How does a small protein grip an exposed strand edge, where backbone groups need hydrogen-bond partners and greasy side chains lie among charged ones? That is the problem posed by this site on large ribosomal subunit protein uL14c.

Target sequence: MIQPQTLLNVADNSGARELMCIRIIGASNRRYAHIGDVIVAVIKEAVPNMPLARSEVVRAVIVRTCKELKRDNGMIIRYDDNAAVVIDQEGNPKGTRIFGAIARELRQLNFTKIVSLAPEVL

Starting minibinder, 63 residues: DNYMLVRVKIEGDLIFNLITIIVKTEEQKDKLVEEVKRRIEPGATYELIVRDKNGKVLLRWRR

Predicted complex (target, then binder):
């Protein structure tokens, strides 16, 4: 379950390595973030000498979750971590590469630029 | 109910993912296996294991 204080891996080359969720944007009646939700998060770990730094607050899109996801065809998918991609205010990824698999639901939710950068969309 | 568990391991220099997918029909399993086999990340290795509900390995594939 992704909620405030949840730690997330960063699945891009933006410079951030680990985020902590502060709040979920647009989910005033929901307690948990799901694939495709946008969160406000603080950078807990970052790569040295990159524009993004520890303690900086960013927006990110959830691209993997350990919570089981039931698809329309009856499949249930669970990833091995909670992961997010750092985005700007327009929703564009700040990085140029996505690492690891991301959920195909992101395409249906119109995160096409993020999907285009991903090596695996499952 | 009858089901199969498909586990996909993707491992490379900068990535490690373990994805668990539960499918209920042979058709769903076959489609998923084909989809995984079509996807290739240069420099990454893939391992796919299909188990029945009792844990018996039905298929193991690696690339």
């Amino acid at each position: 379950m992704i909620q405030p204080q949840t730690l997330l891996n960063v699945a891009d080359n933006s410079g951030a390595r680990e985020l902590m969720c502060i709040r979920i944007i647009g989910a005033s009646n929901r307690r948990y973030a799901h694939i495709g939700d946008v969160i406000v998060a603080v950078i807990k770990e970052a790569v040295p000498n990159m524009p993004l730094a520890r303690s900086e607050v960013v927006r990110a899109v959830i691209v993997r979750t350990c919570k089981e996801l039931k698809r329309d065809n009856g499949m249930i998918i669970r990833y091995d971590d909670n992961a997010a991609v750092v985005i700007d205010q327009e929703g564009n990824p700040k990085g140029t590469r996505i690492f690891g698999a991301i959920a195909r639901e992101l395409r249906q939710l119109n995160f096409t630029k993020i999907v285009s950068l991903a090596p695996e969309v499952l | 109910d009858n089901y199969m568990l498909v586990r996909v391991k993707i491992e490379g220099d900068l990535i490690f993912n373990l994805i668990t997918i539960i499918v209920k029909t042979e058709e769903q399993k076959d489609k998923l296996v084909e989809e995984v086999k079509r996807r290739i990340e240069p420099g990454a290795t893939y391992e796919l294991i299909v188990r029945d509900k009792n844990g018996k390995v039905l298929l193991r594939w690696r690339r």

Every structure and outcome here reflects a computed view of the interface, with nothing measured in a laboratory.

At the start, the binder's second strand pairs with the target's edge: binder L18, T20 and I22 make backbone hydrogen bonds with target D80, R78 and I76. Between them, binder I19 and I21 rest against a patch formed by target M75, I77, Y79 and L122. Each step makes substitutions in the working design, the best binder so far. Residues belong to the binder unless marked as the target's.

## Step 1

Problem: Is I15E+F16S+I19F worth making?

Solution: Probably not; binding is predicted to fall. In the working design, I15 lies against target F99 and G100, I19 fits the hydrophobic patch, and F16 grazes target D80. Added charge or bulk may suit the nonpolar contacts poorly, but the variant has no reliable placement to inspect.

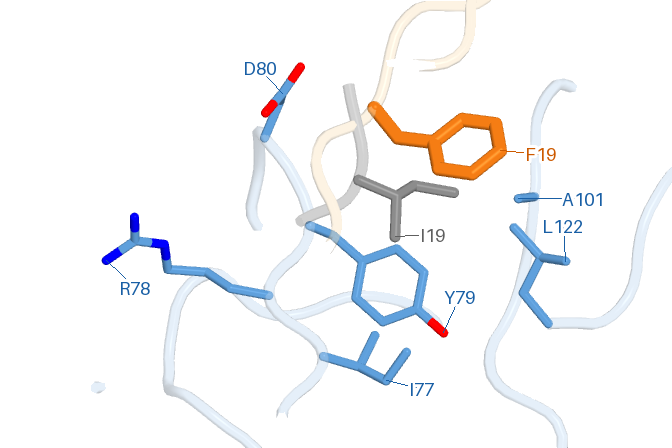
I19F near target I77, Y79 and L122, with the old side chain gray, the new one orange and target residues blue. Only one of the repeated predictions is pictured each time, with dashes for its possible hydrogen bonds; the discussion ignores those that don't recur across predictions.

## Step 2

Problem: Does I22V+Q28S+E41W tend to improve or spoil binding?

Solution: It tends to spoil predicted binding. I22 normally touches target I76, Q28 hydrogen-bonds to the backbone of target N73, and E41 meets target P119. Serine may be too short to replace glutamine, although the new contacts are uncertain.

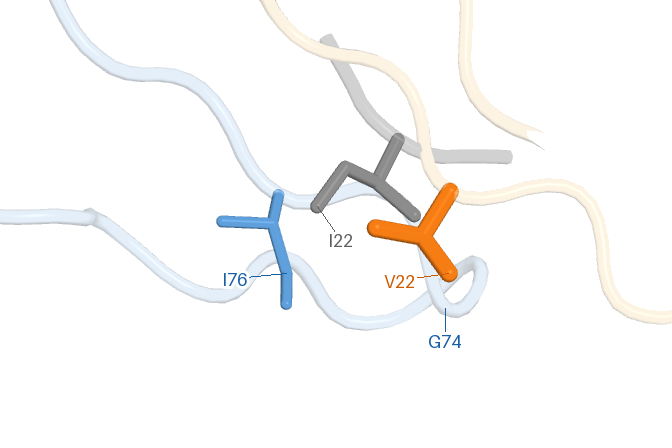
I22V beside target G74 and I76.

## Step 3

Problem: In what direction, if any, does F16N+K31E+L32I move binding?

Solution: Sharply upward, in the prediction. Two helix positions without steady contacts now engage: E31 forms a salt bridge with target R104, and I32 packs against target M75. N16 only brushes target D80, as phenylalanine does. Nearby, K24 reaches target G74, and E35 replaces R39 in bonding to the backbone of target V121. A better-seated helix may explain the gain, though no substitution is tested alone. This becomes the working design.

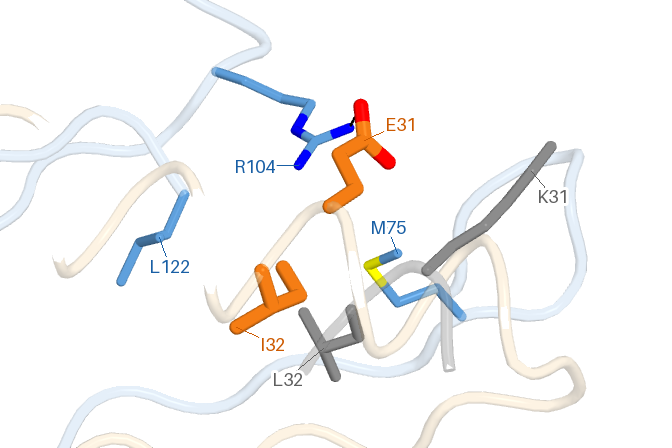
L32I and K31E with target M75, R104 and L122.

## Step 4

Problem: Is L18K+E31D+E41V a poorer binder than the working design?

Solution: Yes, it is predicted to be far poorer. Two salt bridges are at stake, E31 with target R104 and E41 with target R97. Aspartate shortens one acid and valine removes the other, a plausible cost, but no dependable bound structure emerges to confirm it.

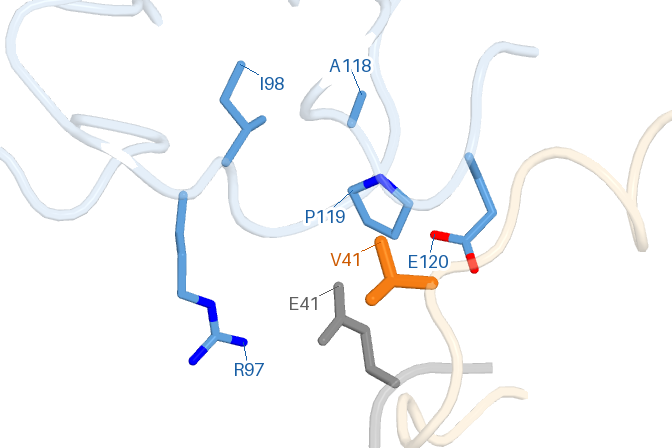
E41V laid onto the earlier design's pose, near target R97 and P119.

## Step 5

Problem: Does L18H+T20Q+V36N leave the target bound more firmly?

Solution: No, much less firmly, as modelled. L18 and T20 belong to the paired strand, while V36 lightly touches target E120 and L122. The variant's position is unresolved; losing strand-favoring threonine or making a hydrophobic helix position polar could each contribute.

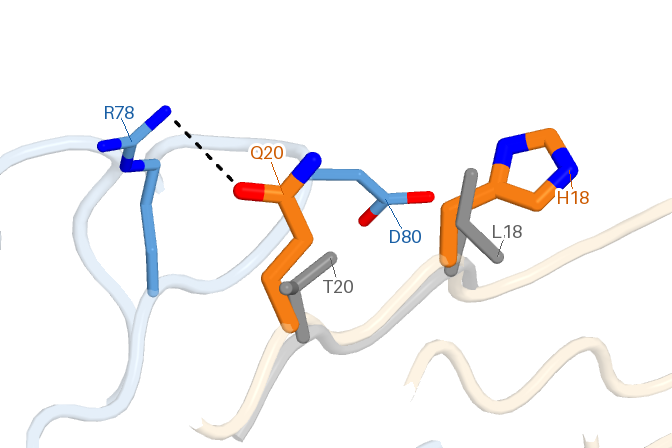
L18H and T20Q opposite target R78 and D80.

## Step 6

Problem: Consider I22E+T45D. Is it worth it?

Solution: Probably not; predicted binding drops steeply. E22 keeps the backbone bond and packing with target I76, and position 45 has no steady contact before or after. Elsewhere, E31 loses target R104 and E35 loses its bond to target V121. An acid beside a hydrophobic side chain may shift the binder even while strand pairing survives.

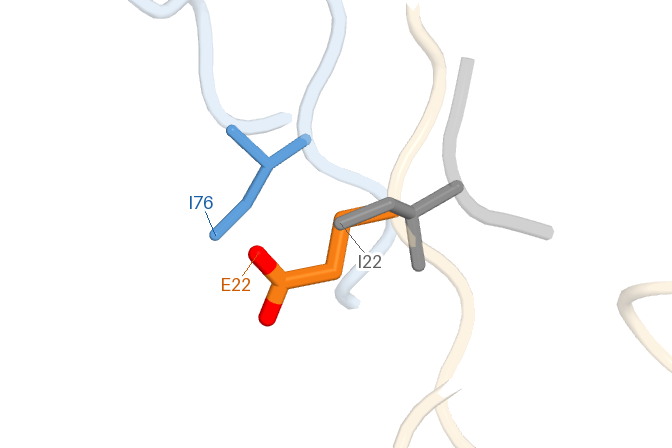
I22E against target I76.

## Step 7

Problem: Would I21W+Q28F improve binding or spoil it?

Solution: It is expected to spoil it badly. I21 nestles against target M75 and I77, and Q28 touches target M75 while bonding to target N73. The large rings may crowd this corner, and phenylalanine's side chain cannot make that hydrogen bond. Where they would sit remains unclear.

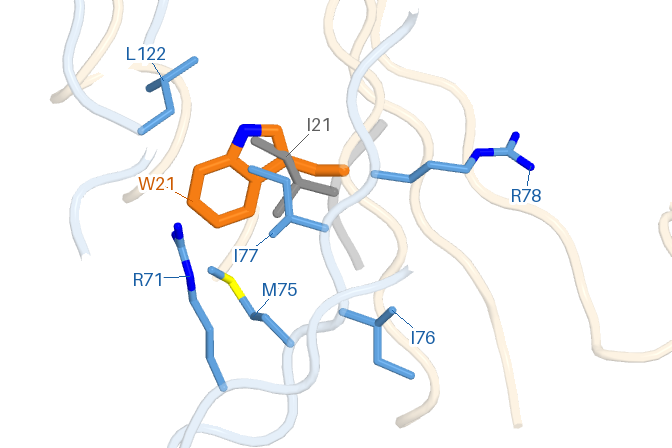
I21W among target M75, I77 and L122.

## Step 8

Problem: Does L18K+Y46F make a poorer binder?

Solution: Yes, a far poorer one by prediction. Phenylalanine lacks the hydroxyl that lets Y46 bond to target E120, while lysine replaces a leucine lying against target D80. With no trustworthy placement, this step cannot separate their effects.

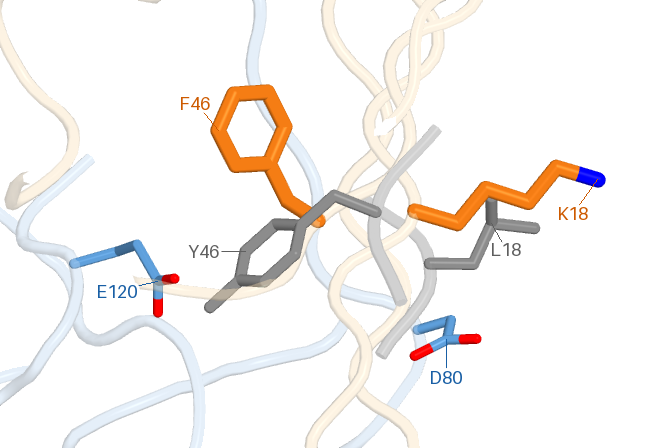
L18K and Y46F with target D80 and E120.

## Step 9

Problem: Which way, if any, does Q28I+I32V+E41W move binding?

Solution: Far downward, the computation suggests. The substitutions remove the amide that bonds to target N73, shorten a side chain touching target M75, and remove the acid paired with target R97. Any of these could matter, and the variant finds no convincing bound arrangement.

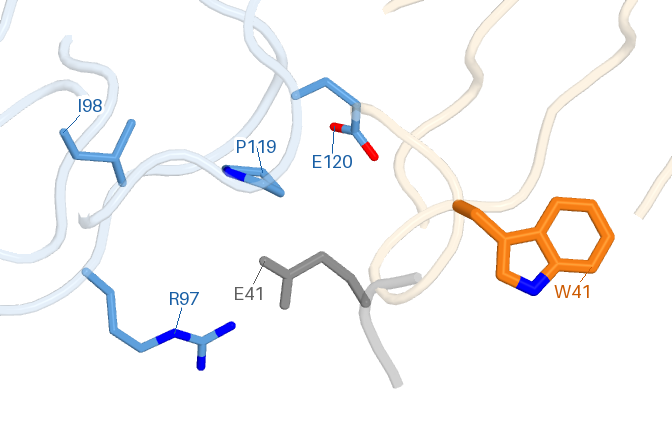
E41W overlaid on the earlier design's pose, beside target R97 and P119.

## Step 10

Problem: Is the target held more firmly with L14K+I40A?

Solution: Yes, firmer binding is predicted. K14 keeps leucine's contact with target F99. Where I40 has no steady contact, A40 makes a backbone hydrogen bond to target E120, and neighboring R39 now bonds to the backbone of target A118. Perhaps the smaller residue lets this loop settle closer. Both substitutions carry forward.

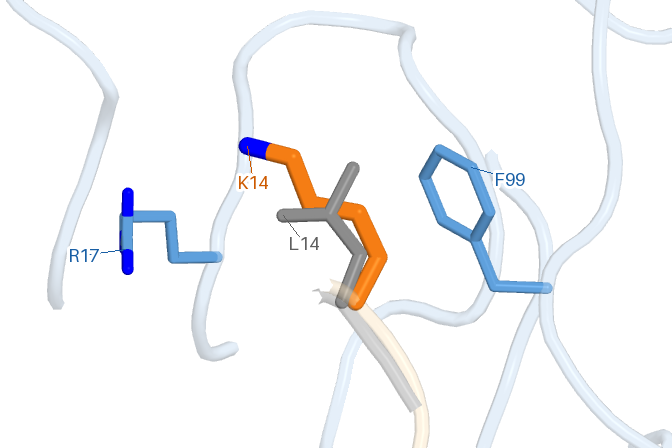
L14K near target R17 and F99.

## Step 11

Problem: Would N17S+I21V+I32R be worthwhile?

Solution: Probably not; a large loss of binding is predicted. N17 touches target R64 and bonds to the backbone of target A101, whereas S17 merely skims target D80. V21 keeps its partners, but R32 trades target M75 for a salt bridge with target E120. K14, I15 and I19 also lose packing, which suggests that a new bridge cannot pay for a loosened interface.

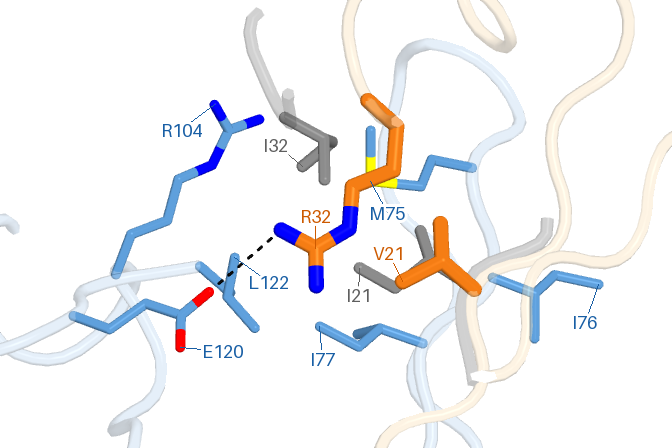
I21V and I32R with target M75, I77, E120 and L122.

## Step 12

Problem: Does K14A+N17D+K24N tend to help or harm binding?

Solution: It tends to harm modelled binding greatly. A14 still touches target F99, and N24 exchanges packing on target G74 for a hydrogen bond to its backbone. D17 keeps the bond to target A101 but brings negative charge near target D80. Repulsion is a reasonable suspect, alongside packing lost by I19 and I22.

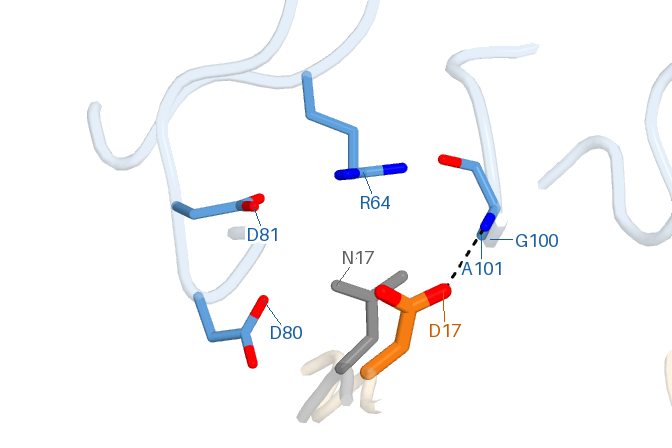
N17D among target R64, D80, G100 and A101.

## Step 13

Problem: In what direction would T20H+Q28L shift binding?

Solution: Steeply downward, according to the prediction. T20 pairs with target R78 through its backbone, which histidine could also do, but leucine cannot reproduce Q28's side-chain bond to target N73. The variant is not reliably placed, so the cause stays open.

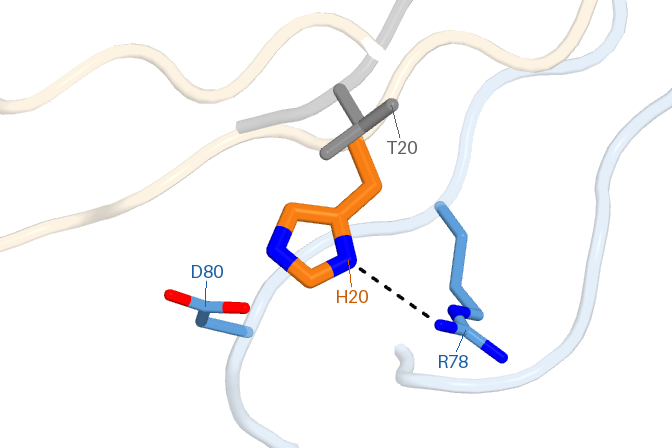
T20H beside target R78 and D80.

## Step 14

Problem: Is the L18R+I32V variant a poorer binder?

Solution: Yes, much poorer, as computed. Arginine might seem a natural replacement for the leucine beside target D80, yet no credible complex results. Valine trims a side chain touching target M75 and L122, which may weaken the helix's seating.

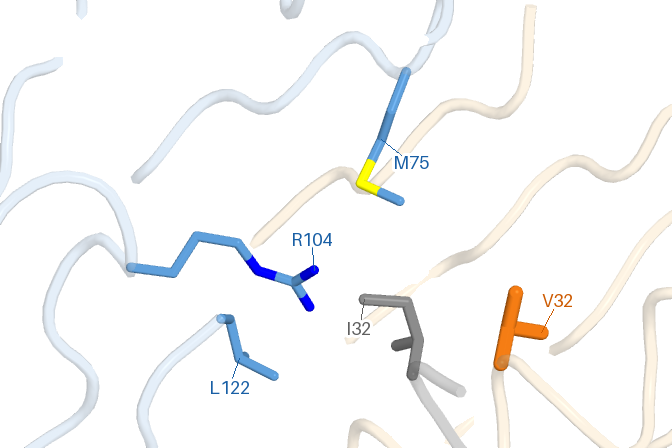
I32V placed on the earlier design's pose, near target M75, R104 and L122.

## Step 15

Problem: Does L18K+I22L+R39K hold the target more firmly?

Solution: No, about as firmly, by prediction. K18 and L22 preserve the backbone bonds to target D80 and I76, although L22 gives up side-chain packing. K39 touches target P119 in place of arginine's bond to target A118. Lysine is thus tolerable at 18 here, hinting that its companions matter in steps 4 and 8. The working design stays unchanged.

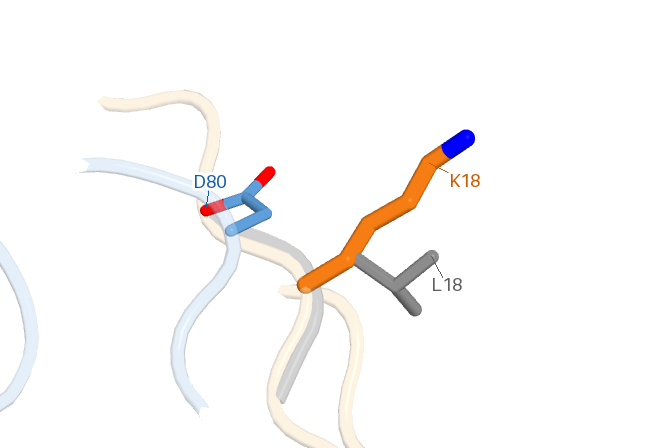
L18K next to target D80.

## Step 16

Problem: What about K14D+N17L+V36L? Is it worth making?

Solution: Probably, yes; a gain in binding is predicted. D14 still meets target F99, and L17 keeps target R64 while giving up the bond to target A101. L36 turns valine's glancing contact with target E120 into packing, and E35 joins it there. That closer fit may help, but the contacts explain the gain only partly: the E31 salt bridge disappears, I32 leaves target M75 and I19 leaves target L122. All three substitutions are kept.

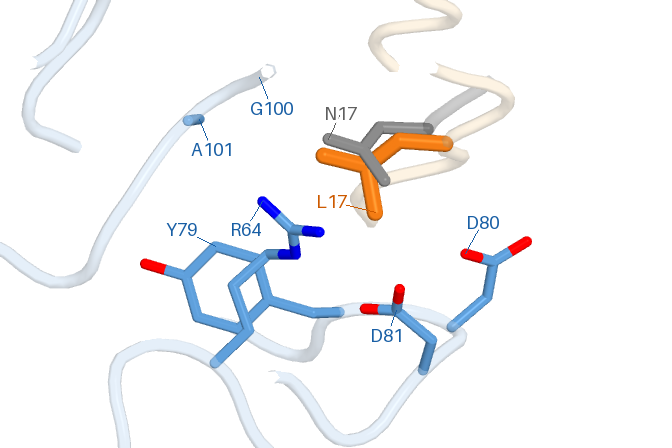
N17L with target R64, D80, G100 and A101.

## The design and its target

The best design overall combines steps 3, 10 and 16, giving L14D+F16N+N17L+K31E+L32I+V36L+I40A, and is predicted to bind far better than the start.

Final sequence: DNYMLVRVKIEGDDINLLITIIVKTEEQKDEIVEELKRRAEPGATYELIVRDKNGKVLLRWRR

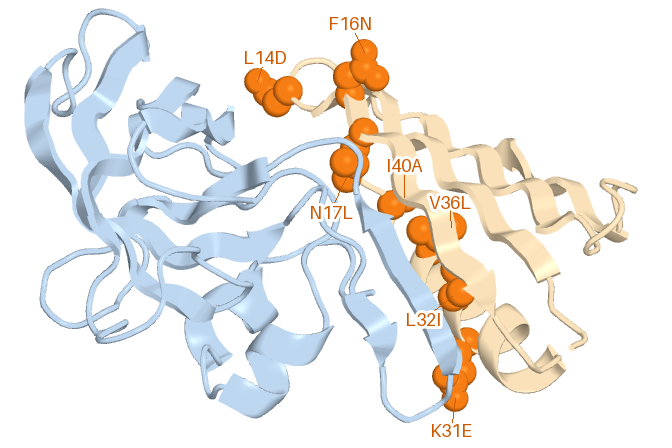
The whole final complex, with the target pale blue, the binder pale orange and side chains that differ from the start as orange spheres.

What does this target want? The predictions favor a strand whose backbone at 18, 20 and 22 pairs with target D80, R78 and I76. Medium-sized hydrophobic side chains support it: I15 on target F99 and G100, and I19, I21 and V23 across target M75, I77 and Y79.

Around that strand, they favor keeping Q28's amide for the backbone of target N73, E41's acid for target R97 and Y46's hydroxyl for target E120. Every variant replacing one of these fares worse, though always with other substitutions present. E35 and L36 hold the target's tail, and a small residue at 40 accompanies a gain. Position 14 accepts either charge, and the salt bridge to target R104 appears dispensable.

The predictions discourage aromatic bulk at 19 and 21, acids at 15, 17 and 22, and valine or arginine at 32. Since all these arrive in combinations, each is a caution and none is an isolated effect.